# Shaping an antibody against a ferredoxin:thioredoxin reductase

A lone tryptophan, the only one in the target's sequence, sits in a loop beside a helix bearing a glutamate and a methionine. This site belongs to a ferredoxin:thioredoxin reductase from Oceanispirochaeta, possibly one domain of the full protein, and the binder is an antibody Fv.

Target sequence: MGRKTREDVQLFLEAVSKKQGLILNNDKDHVDSIADGLMEMYNSLGYFNCPCREAWGDRKKDRDIICPCSYCEMDVQEYGQCYCGLFVSEDSQDKELGSIPDRRDDELYP

Starting antibody: VH: QVQLQQSDAELVKPGASVKISCKASGYVADKAVLHWVKQKPEQGLEWIGYIKLDNGKTKYNEKFKGKATLTADKSSSTAYMQLNSLTSEDSAVYFCKMIVLFYWGQGTTLTVSS VL: DIVMTQSQKFMSTSLGNRVSVTCKASQNIENGLAWFQQKPGQSPKTLIYSATNRHSGVPDRFTGSGSGTDFTLTINNVQSEDLAEYFCQQLESEPYTFGGGTKLEIK

The predicted pose of the binder on its target:
């Protein structure tokens, strides 16, 4: 399993943004922090697991929290941001991000 | 680079309480899930529970309910474990760790001595 | 609670040898097992997660195998720095219990 670089993560995020119609947060420091997390998750697990959530380390059990997670579109629509704050609504750009509820069922966590 | 920094060793009397800290740093530190583990020299490792720094949610090993209380300060990315009604059986090294990122704190030695 | 059993508390070997540390779960934990190395005076370090996957930076001489209830950590070409205690932990069901540990000595 090949290692990913920060450039690889950036290309991945741009592809997700385009394919899913998701808007990347323009807070560069925050996005860089999450992107570092995605790189570490991939290089450790072999998939881009959400770096803000506890993982099994099993692709099947983690499927719903592999970036972009299954909850992202609903969270952006409802709260203006996804759980990690990586993707945001247009209206939430340039706003200070807060915490949002975790939409993932507690029983899906280890 | 993710790092977990724990508070210094403690020497306390039986019956007292102690509060051990674990500060997360690095990316996503304010959302870290911090697990606590007890290690006694002649006994193995025991999982105590965890706390999510972003919302304060906790889960406990039933064995440690009433003994350990986990709290968090999200603004400082710091978790705390309070141990109550200390006895010599609580003398141990206590670690915080992250499962997602496989990082361990350096450990905090607690000595309960009369 | 799921009981994790490491039947050998002590093992002794020579440099360059192959050694296997075993861990048995009291019920099926699928692949929800991690292996840790703890050197004297240090914090544990993660070696293996999900039973078979090496954590980043772990030498290839460490391999994990097994699923279900029977798991093995194999150390090939044992080096002097492998002097440590090795623990398994199940991560399938709370509480996340540990094995009792296996101390590896190098002659």
């Amino acid at each position: 399993m090949g290692r990913k670089t920060r450039e690889d993560v950036q290309l991945f995020l741009e592809a997700v943004s385009k394919k899913q119609g998701l808007i990347l947060n323009n807070d560069k420091d925050h996005v860089d922090s999450i992107a570092d997390g995605l790189m570490e998750m991939y290089n450790s697990l072999g998939y881009f697991n959400c770096p803000c959530r506890e993982a099994w380390g099993d692709r099947k059990k983690d499927r719903d929290i592999i970036c972009p997670c299954s909850y992202c579109e609903m969270d952006v629509q409802e709260y203006g941001q996804c759980y990690c704050g990586l993707f945001v609504s247009e209206d939430s750009q340039d706003k200070e991000l807060g915490s949002i509820p975790d939409r993932r069922d507690d029983e899906l966590y280890p | 680079q993710v790092q977990l920094q724990q508070s210094d060793a403690e020497l306390v009397k039986p019956g007292a309480s102690v509060k051990i800290s674990c500060k997360a740093s690095g990316y996503v530190a304010d959302k870290a899930v911090l697990h606590w583990v007890k290690q006694k020299p002649e006994q193995g490792l025991e999982w105590i529970g965890y706390i999510k720094l972003d919302n304060g949610k906790t889960k406990y090993n039933e064995k440690f309910k009433g003994k350990a209380t986990l709290t968090a300060d999200k603004s400082s990315s710091t978790a705390y474990m309070q141990l109550n009604s200390l006895t010599s059986e609580d003398s141990a090294v206590y670690f915080c760790k992250m499962i997602v990122l496989f990082y361990w704190g350096q450990g905090t030695t607690l000595t309960v001595s009369s | 609670d799921i009981v994790m059993t490491q039947s050998q508390k002590f093992m002794s070997t020579s440099l360059g040898n192959r050694v296997s540390v075993t861990c048995k779960a009291s019920q099926n934990i699928e692949n929800g097992l991690a292996w840790f190395q703890q050197k004297p005076g240090q914090s544990p370090k993660t070696l293996i997660y999900s039973a078979t996957n090496r954590h980043s930076g772990v030498p290839d001489r460490f391999t994990g195998s097994g699923s279900g209830t029977d798991f093995t950590l194999t150390i090939n070409n044992v080096q002097s720095e492998d002097l440590a205690e090795y623990f398994c932990q199940q991560l399938e069901s709370e509480p996340y219990t540990f094995g009792g540990g296996t101390k590896l000595e190098i002659k």

All structures and effects described here come from computation, and none from experiment. Antibody residues are marked heavy or light and numbered sequentially along each chain. Each variant is compared with the reference, the best design up to that point.

## The heavy-chain loops and the target helix

The first variant combines heavy V100T, F102L and Y103V with light E30S, and it ranks far worse. In the reference, heavy V100 rests against target M41, E54 and A55, heavy F102 covers target S44 and L45, and heavy Y103 hydrogen-bonds to target E40. Light E30 forms a salt bridge with target K61. With all four replaced, the model cannot place the antibody reliably, and no single change can be blamed.

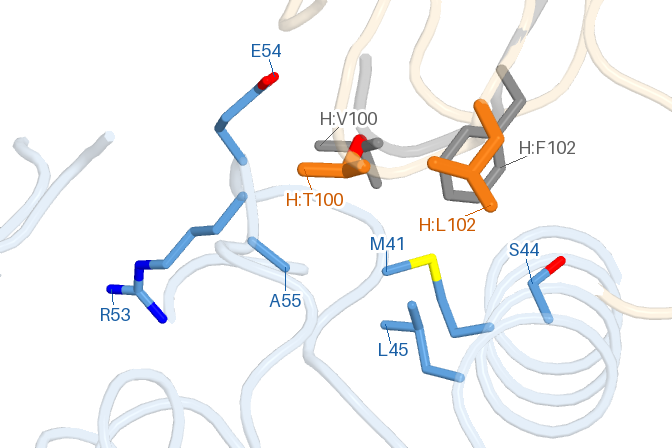
Heavy V100T and F102L are shown near target M41, S44, L45, E54 and A55, with old side chains gray, new ones orange and target residues blue. Only one of the repeated predictions is pictured each time, with dashes for its possible hydrogen bonds; a bond that most other predictions lack is treated as absent in the text.

Heavy D54M leaves predicted binding essentially unchanged. This CDR-H2 aspartate hydrogen-bonds to target Y83, whereas methionine lies against target Y83 and S99, and heavy V28 picks up target P51. A polar contact seems to be traded for nonpolar ones of similar worth. The starting design remains the reference.

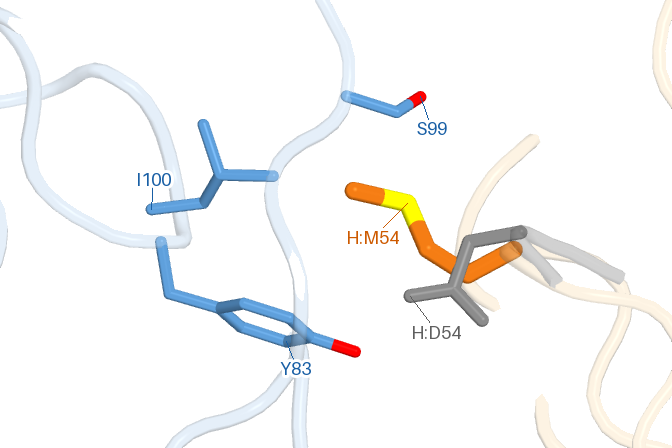
Heavy D54M is shown with target Y83, S99 and I100.

With heavy L101P, in CDR-H3, predicted binding is improved. Leucine touches target E40 and M41, while proline keeps only M41. Heavy Y27 also loses target S33, and heavy V100 loses target E54, so the contacts do not explain the gain. Proline restricts the backbone and may hold the loop in a suitable shape while still offering methionine a nonpolar surface. This variant becomes the reference.

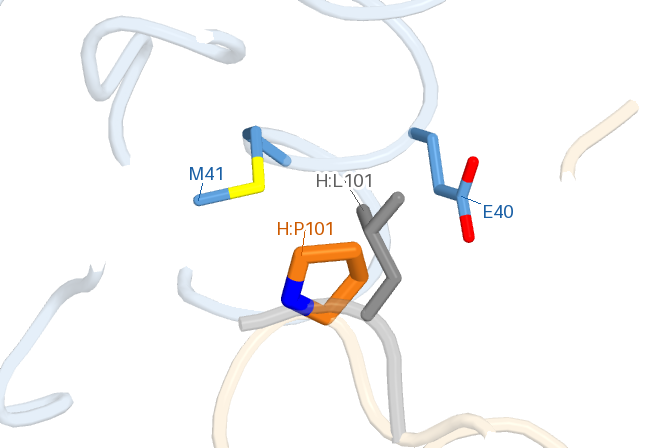
Heavy L101P is shown with target E40 and M41.

Heavy P101S, at the same position, is far less likely to bind, by the model. Proline's contact with target M41 gives way to a complex with no dependable arrangement. Serine is small and polar, and since flexible leucine does support a complex, lost rigidity is probably not the whole reason. M41 appears to need a nonpolar partner here, so proline stays.

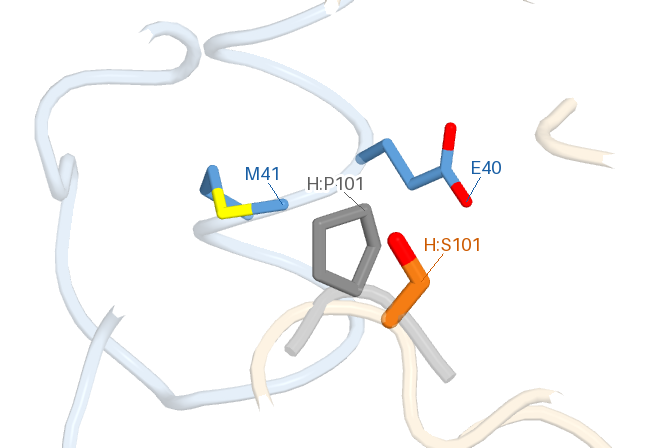
Heavy P101S is shown with target E40 and M41.

Changing heavy Y103 to glutamate, Y103E, sharply reduces predicted binding. The tyrosine both leans against target E40 and hydrogen-bonds to it, and without it no convincing complex emerges. Glutamate removes the ring and the hydrogen-bond donor, and would put one negative charge beside another. Any of these could matter, and the tyrosine is retained.

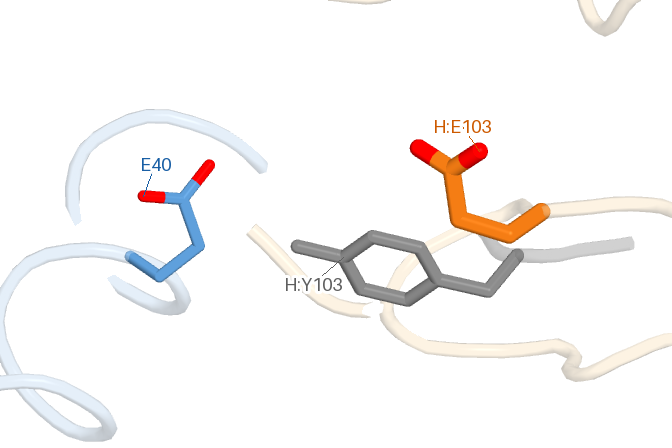
Heavy Y103E is shown with target E40.

## CDR-H1, CDR-H3 and the tryptophan loop

A variant carrying heavy Y27F, K31Y, V33N and V100P ranks far below the reference. Heavy Y27 normally lies across target D36, G37, E40 and P51, with a hydrogen bond to E40 that phenylalanine's side chain cannot make. Heavy K31 meets target C52 and Y83, heavy V33 meets target E54, and heavy V100 meets target M41, L45 and A55. The variant's position on the target is too uncertain to read new contacts or apportion the damage, and it is dropped.

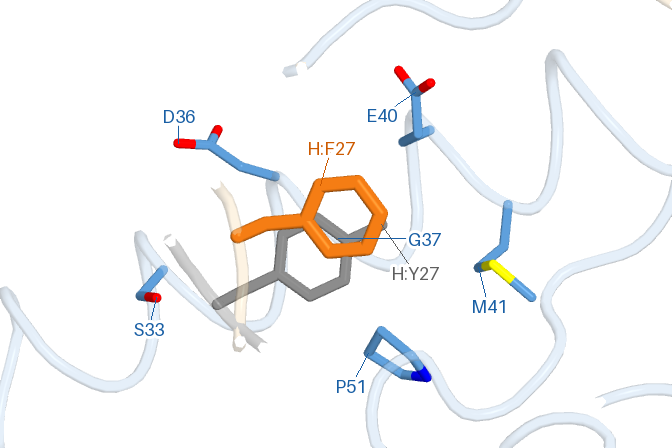
Heavy Y27F is shown with target S33, D36, G37, E40, M41 and P51.

Heavy K31R, V33I, F102L and Y103D together are expected to give a much weaker binder. Again, no trustworthy complex is found. The first two are conservative changes next to target C52, Y83 and E54, and heavy F102 by now only grazes target S44. Y103D is a reasonable suspect because, like Y103E, it presents an acid to target E40, but it is not tested alone. The reference stands.

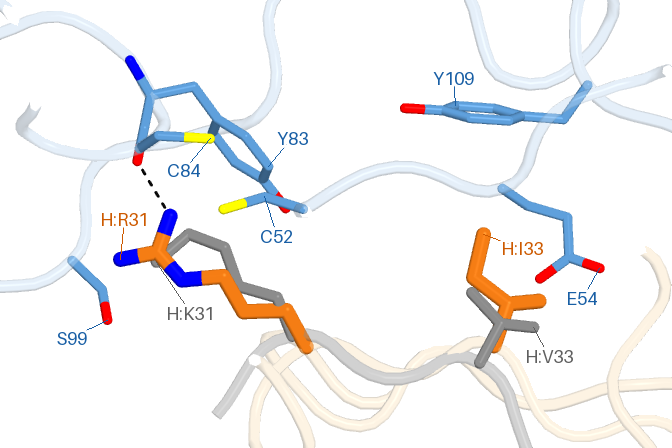
Heavy K31R and V33I are shown with target C52, E54, Y83, C84, S99 and Y109.

Heavy I99R greatly improves predicted binding. Isoleucine at this CDR-H3 position touches only target E54. Arginine keeps that contact, extends to target W56 and P110, and hydrogen-bonds to the backbone of target A55 and W56. Its long chain and hydrogen-bond donors plausibly suit a loop offering both a ring and backbone carbonyls, and its charge may complement the acidic surroundings.

Elsewhere, heavy V28 takes over target P51 from heavy Y27, heavy K31 leaves target Y83, and heavy K74 loses its hydrogen bond to target S99. The arginine's contacts seem to outweigh these losses, and this variant is the new reference.

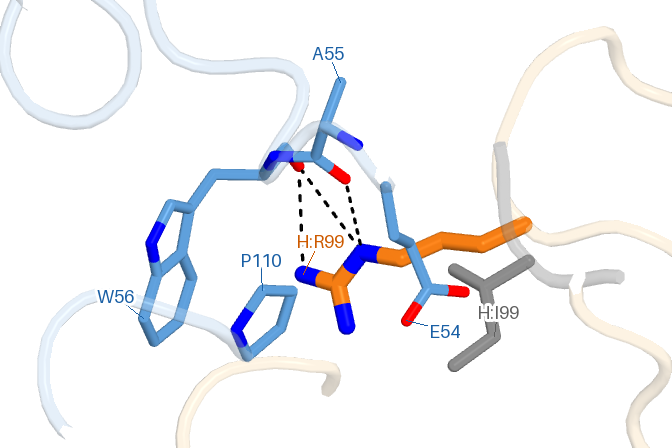
Heavy I99R is shown with target E54, A55, W56 and P110.

## The light chain and the rim of the site

Light E92N makes no real difference to predicted binding. In CDR-L3, a salt bridge to target K61 becomes a hydrogen bond, while light Y49 adds a contact with target S44. A neutral polar partner apparently suffices, perhaps because light E30 also pairs with that lysine. The reference keeps its glutamate.

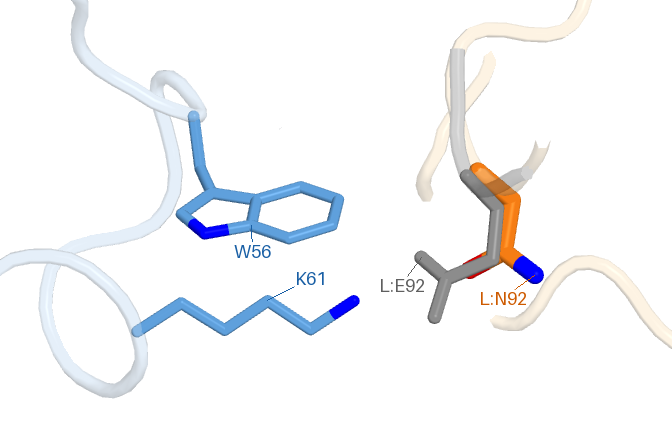
Light E92N is shown with target W56 and K61.

After light T52S, the design ranks about level with the reference. Neither side chain at this CDR-L2 position makes lasting contact with the target, so removing a methyl group probably has little to disturb. The change is not adopted.

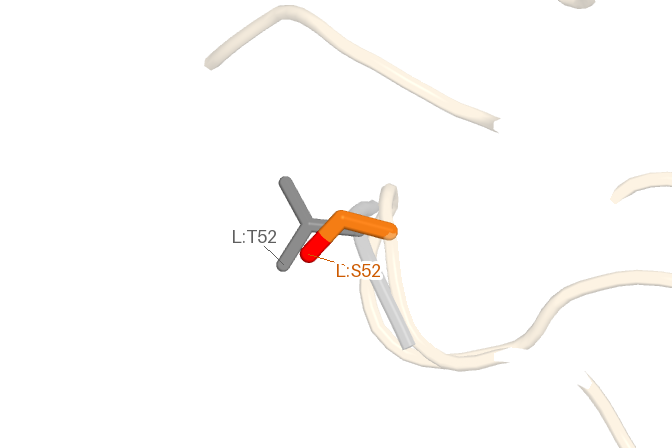
Light T52S is shown, with no target residue near enough to draw.

Combining heavy D54E with light H55A, E92N and E94K gives what is expected to be a stronger binder. Heavy E54 brushes target Y83 and S99, where aspartate brushes only Y83. Light position 55 makes no persistent target contact in either form, and light N92 again hydrogen-bonds to target K61. Light K94 skims target Y109 as well as the P110 that glutamate reaches, and heavy V28 gains target C52.

Shedding negative charge may help near the target's acidic tail, but these small shifts do not establish a cause. All four changes enter the reference.

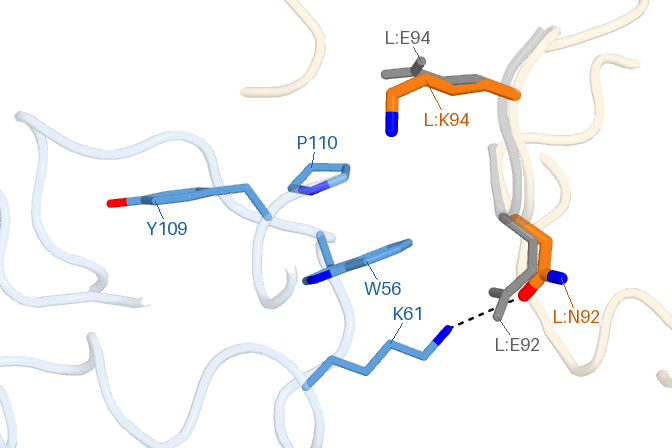
Light E92N and E94K are shown with target W56, K61, Y109 and P110.

## In and around CDR-H1 and CDR-H2

Predicted binding is reduced by heavy L34F. Neither residue holds a contact with the target, yet heavy V28 loses target C52. This position usually faces the core of the antibody domain, so a bulkier ring may displace CDR-H1 from beneath. Leucine is kept.

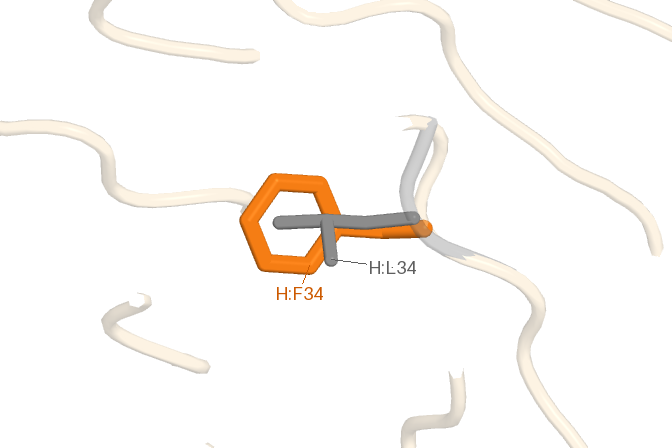
Heavy L34F is shown, with no target residue within drawing range.

Heavy E54G with light N31V, Y49F and S56K ranks much the same as the reference. Glycine gives up faint contacts with target Y83 and S99, and light V31 grazes target D58 just as asparagine does. Light F49 lies against target S44 and L45 but lacks tyrosine's hydrogen bonds to their backbone. Light K56 swaps a hydrogen bond to target R3 for glancing contact with R3 and N43. These bonds look dispensable, although gains and losses could be cancelling. The reference is unchanged.

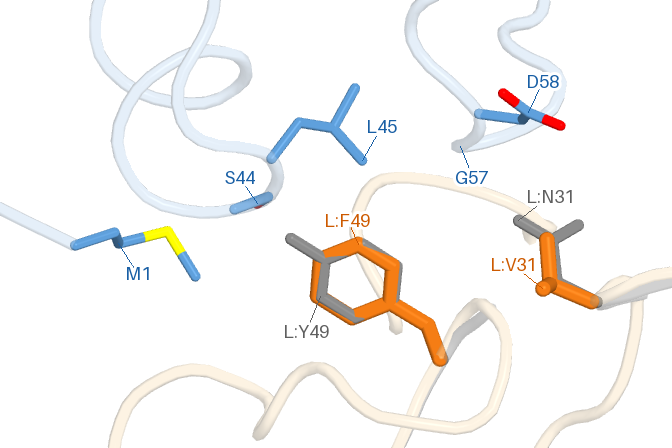
Light Y49F and N31V are shown with target M1, S44, L45, G57 and D58.

By the model, heavy Y27I and V33S with light S50F and S56K make binding far less likely. Heavy Y27 spans target S33, D36, G37 and E40 and hydrogen-bonds to E40, whereas isoleucine reaches only D36. Light F50 trades a hydrogen bond to the backbone of target G57 for contact with W56, G57 and D58. Light K56 rests against target R3 without serine's hydrogen bond, and heavy V28 loses target C52.

New contacts do not compensate, among them hydrogen bonds from heavy S33 to target E54 and from heavy K52 to the backbone of target C52, and a salt bridge from heavy K59 to target D106. Lost coverage of the helix is a plausible cause, though Y27I is not isolated. None of these changes is kept.

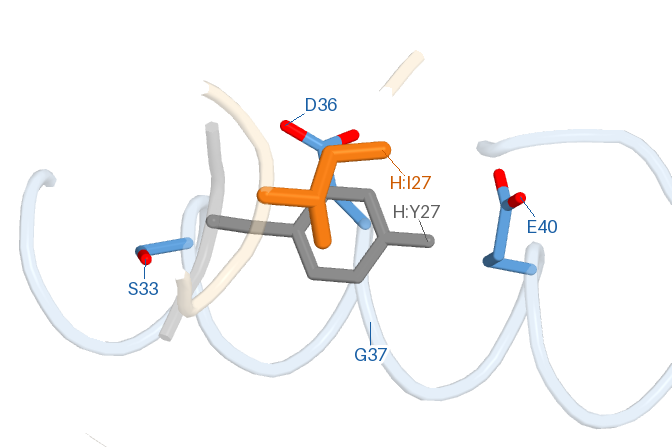
Heavy Y27I is shown with target S33, D36, G37 and E40.

Reverting with heavy E54D leaves predicted binding about where it is. Aspartate restores a hydrogen bond to target Y83 in place of glutamate's slight contacts with Y83 and S99. This suggests that the earlier gain from four changes owes more to the light chain than to D54E. Glutamate remains in the reference.

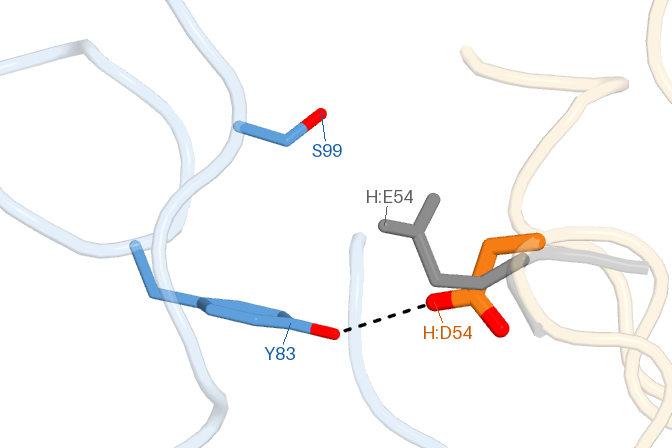
Heavy E54D is shown with target Y83 and S99.

## What the target wants

The best design carries heavy D54E, I99R and L101P with light H55A, E92N and E94K. It ranks far better than the start, and its interface is modelled with confidence.

Final antibody: VH: QVQLQQSDAELVKPGASVKISCKASGYVADKAVLHWVKQKPEQGLEWIGYIKLENGKTKYNEKFKGKATLTADKSSSTAYMQLNSLTSEDSAVYFCKMRVPFYWGQGTTLTVSS VL: DIVMTQSQKFMSTSLGNRVSVTCKASQNIENGLAWFQQKPGQSPKTLIYSATNRASGVPDRFTGSGSGTDFTLTINNVQSEDLAEYFCQQLNSKPYTFGGGTKLEIK

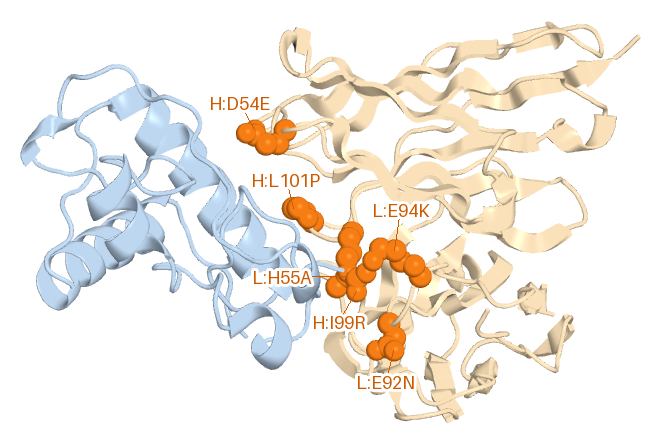
The final complex is shown with the target pale blue, the antibody pale orange and the side chains that differ from the start as orange spheres.

The predictions favor an interface centered on CDR-H3: arginine at heavy 99 to engage the target's A55–W56 backbone, a nonpolar residue at heavy 101 against target M41, preferably proline, and tyrosine at heavy 103 for target E40. Heavy Y27, lying along the helix, and heavy V100, against target M41, L45 and A55, also look worth preserving, though they are only changed alongside other residues.

The rim appears more permissive. Heavy 54 accepts acidic or nonpolar side chains, and light 92 can meet target K61 with either an acid or an amide. The predictions argue against an acid facing target E40, serine at heavy 101 and extra bulk at heavy 34, and they give little reward for adding hydrogen bonds at the edge of the site.